User: This minibinder covers a largely hydrophobic patch of helices, strands and loops, with arginines along one edge, on a bacterial proteophosphoglycan.

Target: MIDLSKVLKEAEAVNSESHDGYPPVEKWNPDHCGDIGLEIKSDGTWFYMNSPIGRERIVNLFSRILRKEEDGSYVLVTPVEKIFIDVEDVPFIATYVDIMDKGKSCNLKFHTNVGDTVIACEEYPIRVEIDRKTMEPKPYVLIRSNLEAKIYRSVFYELVDIAEDHNGKFGVWSGGCFFPFMDSKELNKI

Starting binder: EEEEEESEAERILKKYMRKQGFSPYSLLEAMDEIIELYGEEDWFEAIESLFEILLLFPKFIRKQ

Computed backbone of the complex, before any changes:
Amino acid sequence: MIDLSKVLKEAEAVNSESHDGYPPVEKWNPDHCGDIGLEIKSDGTWFYMNSPIGRERIVNLFSRILRKEEDGSYVLVTPVEKIFIDVEDVPFIATYVDIMDKGKSCNLKFHTNVGDTVIACEEYPIRVEIDRKTMEPKPYVLIRSNLEAKIYRSVFYELVDIAEDHNGKFGVWSGGCFFPFMDSKELNKI
Amino acid sequence: EEEEEESEAERILKKYMRKQGFSPYSLLEAMDEIIELYGEEDWFEAIESLFEILLLFPKFIRKQ
Repeated sequence: MIDLSKVLKEAEAVNSESHDGYPPVEKWNPDHCGDIGLEIKSDGTWFYMNSPIGRERIVNLFSRILRKEEDGSYVLVTPVEKIFIDVEDVPFIATYVDIMDKGKSCNLKFHTNVGDTVIACEEYPIRVEIDRKTMEPKPYVLIRSNLEAKIYRSVFYELVDIAEDHNGKFGVWSGGCFFPFMDSKELNKI
Repeated sequence: EEEEEESEAERILKKYMRKQGFSPYSLLEAMDEIIELYGEEDWFEAIESLFEILLLFPKFIRKQ
């Protein structure tokens, strides 16, 4: 059952209260309209019914209403409906990084394929997993809420270039925090 | 008034389907026009219009 007056009130709140430019998707509990064939591939490409959505503005707009549910599934959500979107890995790609300052004073500002920016810090951490099959690093950065971006390979190499040892860990500083990529001993195995 | 009025978003979708057929391409073109119509200032109207045709489009495909 849709409450149109509640929807309009929510929309007005978003327009006047858009903090960081994102709608308050966590507040919405609409009916689920199911799976209509939306998908985000691991390379960040959006698809609809097996056709790529090669429309940057559409993708950027939809990314604002993306929500990861408690069960790990993803939806696009408004005050009145939500629909399933299949996310292969994580929804975003960090395609560019601004490296500001050096050493412990460094700030790493990531830019995503959908127009987000975030400075990596305690609240928006970098994490690195090692792919057990390929033994390649899989770096991620938290963008907002529980939504992550995969750090693009060339961007990760830029981080590696400035990485340093800290207490036996090889990693980078950002936002006053050290983010380890791996044990410094593991560097000889690359 | 006792009939459902066709929304602007539905009209735009039908325009592209008549021109280019019942394919995802027609949906994407309609979405482009909806984005142009509302701009970034009216993002809520844009999103709701896009959701409307995104949910409506499968129904048109099933009729074919």

How does the binder sit there?

Model: It lays its second and third helices across the patch. All the structures here are models, and the effects on binding are predicted by evaluating them, not measured. Each mutant is built on the best design so far and compared with it.

User: What does I47M do?

Model: It comes out far behind in the prediction. I47, in the third helix, rests against target L61 and I65, while the methionine mutant has no reliable placement on the target. A compact, branched side chain may fit here better than a long, flexible one.

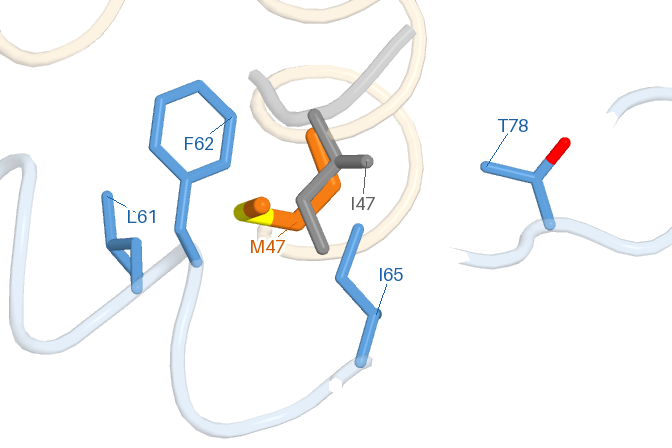
I47M near target L61, F62, I65 and T78, with the old side chain gray, the new one orange and target residues blue. Each close-up shows one of several predicted models, with close polar atoms joined by dashes; the text goes by what most predictions agree on, which may be fewer bonds.

User: And L50Y, a turn further along?

Model: The predicted loss is large. L50 lies against target F62, and with tyrosine the model cannot settle on a bound arrangement. The ring and its hydroxyl are plausibly too bulky and polar for this spot.

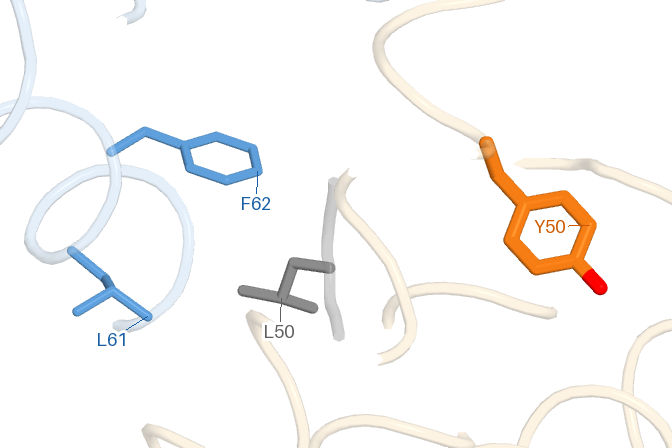
L50Y, overlaid on the earlier design's pose, beside target L61 and F62.

User: What about E29R in the second helix?

Model: It is predicted to weaken binding greatly. E29 forms a salt bridge with target R55, and the mutant's position on the target is uncertain. Setting one positive charge against another is the likely cause.

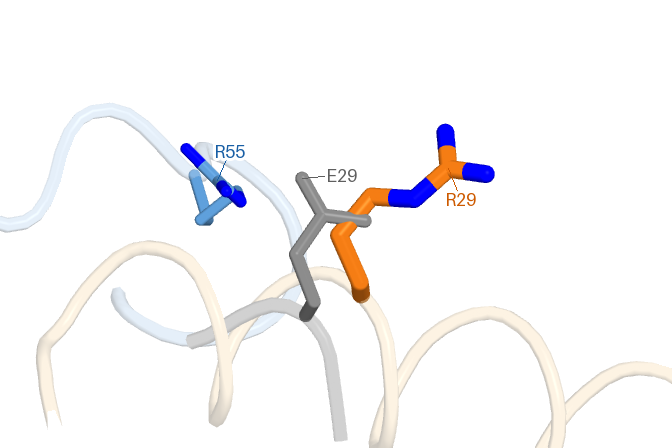
E29R, overlaid on the earlier design's pose, beside target R55.

User: How do E40K, F44L and E48K fare together?

Model: The modelled interface deteriorates. Binder position 40, in a loop, has no lasting contact either way. In the third helix, F44 covers target V7, A11 and P79, whereas leucine only grazes N15. K48 gives up a hydrogen bond to target T78 but reaches L8 and pairs with E12. Lost aromatic packing may matter, though the changes cannot be separated here.

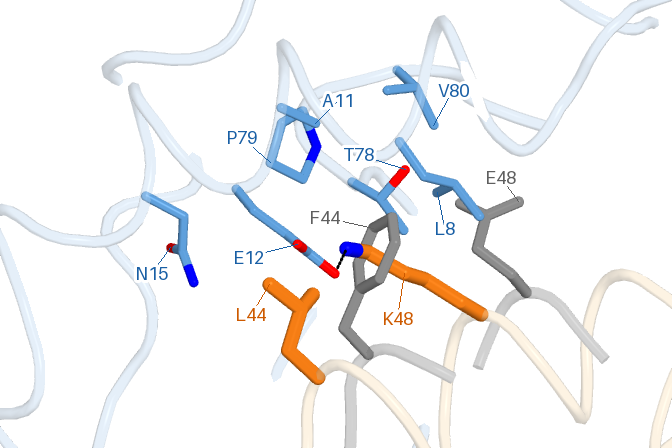
F44L and E48K among target L8, A11, E12, N15, T78, P79 and V80.

User: What happens with L54K?

Model: It falls far behind in the prediction. L54, in the third helix, nestles among target I36, Y48 and F62, and no dependable complex emerges with lysine. Burying a charge in such a greasy pocket is probably costly.

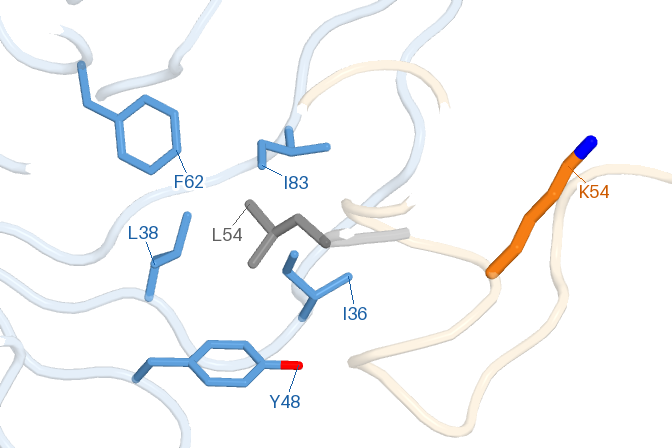
L54K, overlaid on the earlier design's pose, with target I36, L38, Y48, F62 and I83.

User: And L54M?

Model: It brings a predicted gain, making this the best design so far. Methionine keeps leucine's partners, extends to target L38 and shows a backbone hydrogen bond to target Y48. Although binder M31 loses target F62 and binder W43 loses target V14, the longer nonpolar chain seems to fill the pocket more fully.

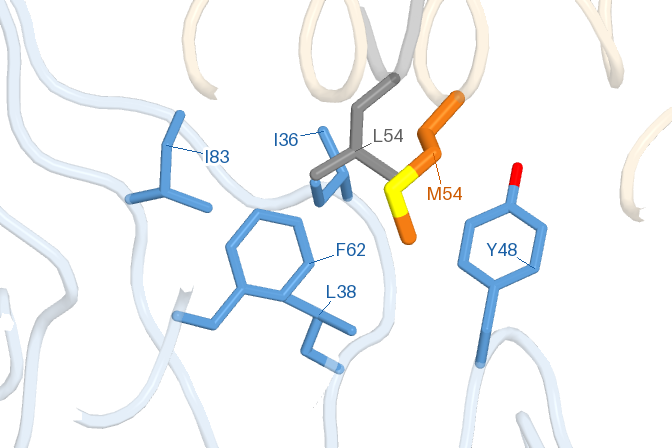
L54M with target I36, L38, Y48, F62 and I83.

User: What if F44V and E48S are combined with M54L?

Model: That mutant comes out behind in the prediction, so M54 stays. V44 touches target P79 and V80 but leaves V7, A11 and T78, and S48 hydrogen-bonds to target E81 instead of T78. L54 retains the backbone hydrogen bond but no longer reaches target L38. Undoing the methionine probably contributes, and the other changes may too.

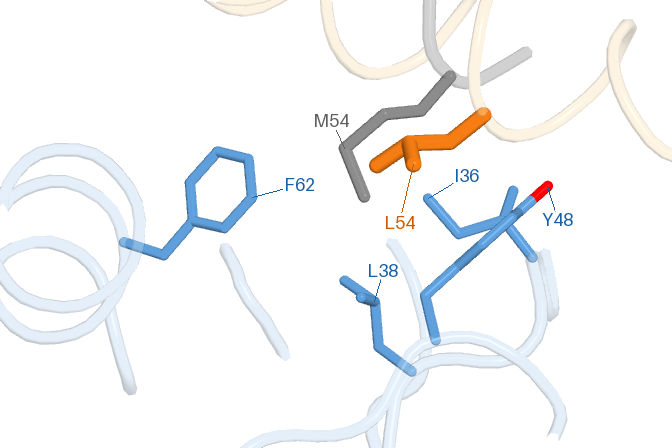
M54L with target I36, L38, Y48 and F62.

User: What do L27F, F44Q and L55I give?

Model: A large predicted loss. F27, in the second helix, meets target Y48 just as leucine does. Q44 only brushes target P79, abandoning the phenylalanine's broad nonpolar contact, and I55 largely slips off target I36. Thinner packing along the third helix could explain it, but no single change can be blamed.

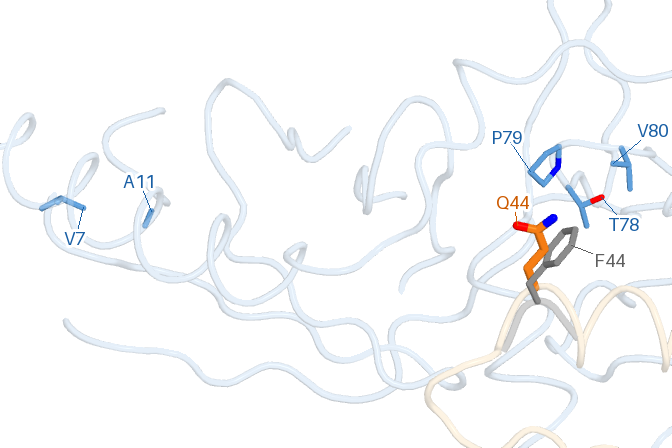
F44Q near target V7, A11, T78, P79 and V80.

User: How does L28F do?

Model: The modelled interface improves, and F28 joins M54 in the best design so far. Leucine at this second-helix position touches target I53 and R55; phenylalanine also spreads over Y48, S51 and P52. The flat ring appears to suit this stretch of target loop. Nearby, binder M31 regains target F62 and binder I35 picks up target L61, although binder F44 loses target A11.

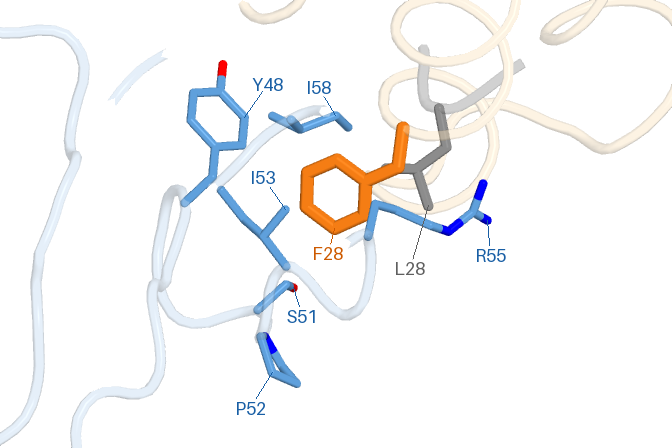
L28F with target Y48, S51, P52, I53, R55 and I58.

User: What about E48K by itself?

Model: It is predicted to weaken binding. E48 hydrogen-bonds to target T78 but sits near the like-charged target E81, so reversing the charge might look attractive. Here, however, lysine finds no stable partner, apparently giving up a contact for nothing in return.

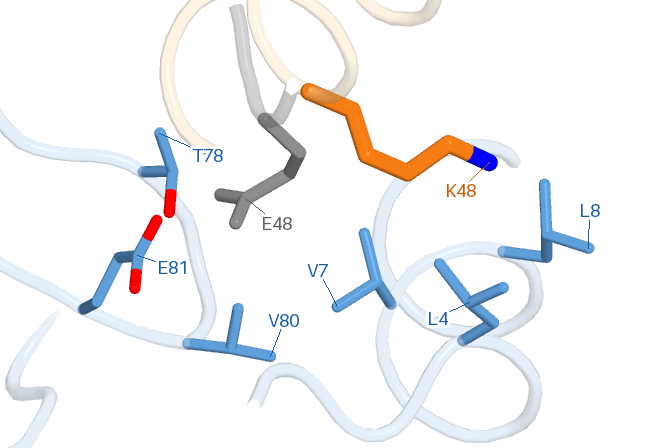
E48K near target L4, V7, L8, T78, V80 and E81.

User: And F51Y?

Model: The prediction is essentially unchanged, and the best design so far keeps F51. In the third helix, either ring contacts target F62, E81 and I83, with tyrosine trading L76 for I36. The hydroxyl seems tolerated without adding anything.

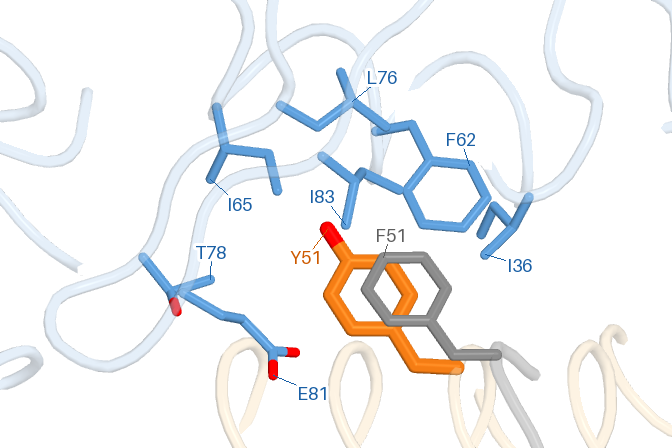
F51Y among target I36, F62, I65, L76, T78, E81 and I83.

User: What comes of M31I?

Model: The modelled interface deteriorates sharply. From the second helix, M31 spans target I58 and F62, while isoleucine reaches only I58. Its shorter, branched shape may fit poorly, though lost F62 contact is an incomplete explanation, since the L54M mutant also lacks it.

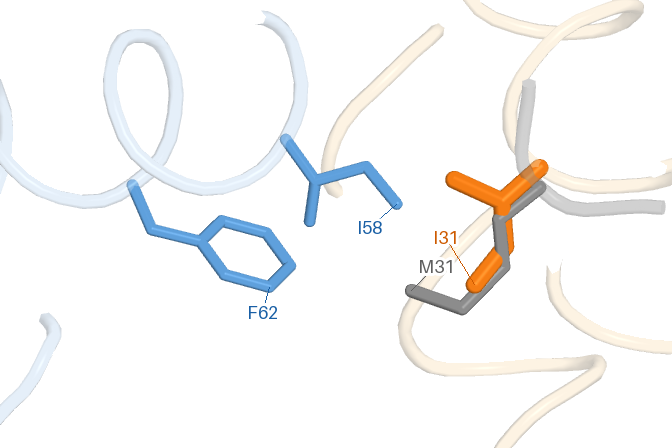
M31I beside target I58 and F62.

User: How about F28H, E48I and F51H together?

Model: They come out far behind in the prediction, and the binder shifts on the target. H28 merely skims target S51, P52 and I53, losing Y48 and R55. I48 rests on target T78 in place of the hydrogen bond, and H51 keeps E81 and I83 but swaps F62 and L76 for T78. Binder E29 also loses its salt bridge to target R55. Smaller, polar rings may be poor substitutes for the phenylalanines, but nothing isolates them.

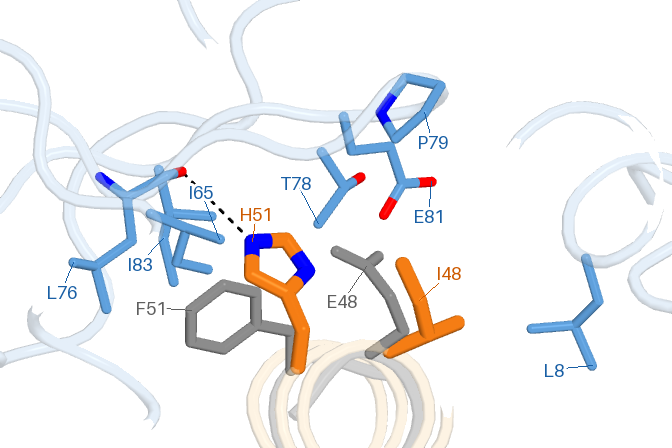
F51H and E48I, with the old binder overlaid on the new pose, near target L8, I65, L76, T78, P79, E81 and I83.

User: What does D32Q do?

Model: It gives a predicted loss. D32, in the second helix, lies against target R55 and forms a salt bridge with it, whereas neutral glutamine makes only glancing contact with R55 and I58. The negative charge seems to matter here.

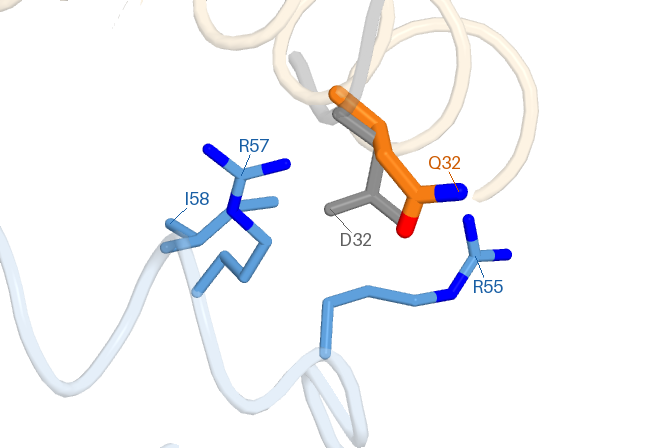
D32Q near target R55, R57 and I58.

User: And Y25D, in the same helix?

Model: It comes out about level in the prediction and is not carried forward. Y25 hardly meets target R55, while aspartate forms a salt bridge with it. Binder E29 and D32 already pair with that arginine, so another acid may have little to add.

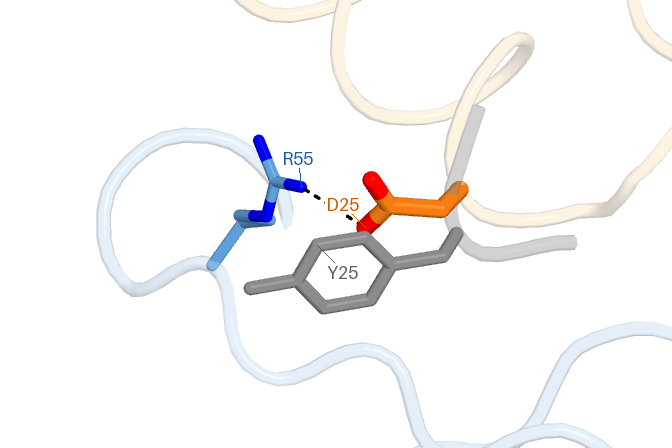
Y25D beside target R55.

User: What happens with E29D, E48I and F51L?

Model: They are predicted to strengthen binding, and all are kept. D29 preserves the salt bridge to target R55, though not the packing against it. I48 replaces the hydrogen bond with nonpolar contact on target V7 and T78, and removes a like charge near E81. L51 holds target F62 but releases L76, E81 and I83. Elsewhere, binder D32 gains a salt bridge to target R57, and binder F44 reaches target A11 and V14. Credit belongs to the combination, especially as E48I also appears in a mutant predicted to be far worse.

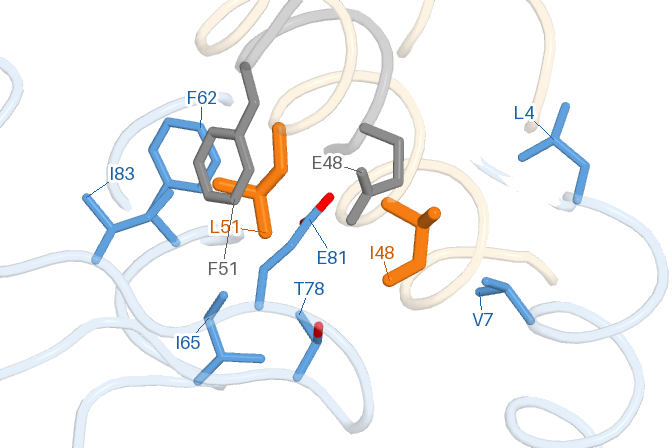
F51L and E48I among target L4, V7, F62, I65, T78, E81 and I83.

User: Which design is best overall?

Model: That one, carrying L28F, E29D, E48I, F51L and L54M. It comes out far ahead of the start in the prediction, with a confidently modelled interface.

Final binder: EEEEEESEAERILKKYMRKQGFSPYSLFDAMDEIIELYGEEDWFEAIISLLEIMLLFPKFIRKQ

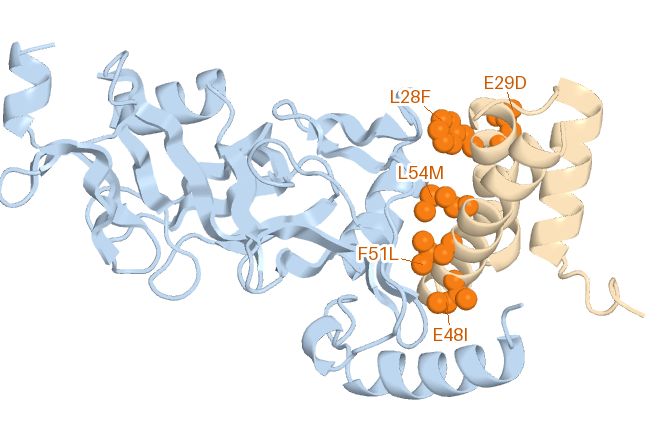
The whole final complex, with the target pale blue, the binder pale orange and side chains that differ from the start as orange spheres.

User: So what does this target want from a binder?

Model: The predictions favor a closely fitted nonpolar core with an acidic edge. In the core, they favor binder M54 reaching target I36, L38, Y48 and F62, binder M31 spanning target I58 and F62, binder I47 against target L61 and I65, and binder L50 against target F62. Shape counts, since methionine does well at binder positions 31 and 54 but poorly at 47.

Around the core, they favor binder F28 over target Y48, I53 and R55. F44 also looks worth keeping, though its replacements all come with other changes. Binder position 51 accepts phenylalanine or tyrosine, while L51 and I48 are supported only together with D29.

At the edge, they favor acids at binder positions 29 and 32, facing target R55 and R57; an extra acid at 25 offers no clear gain. On the binder, the things to avoid are arginine at 29, lysine at 48 or 54, tyrosine at 50, isoleucine at 31 and neutral glutamine at 32.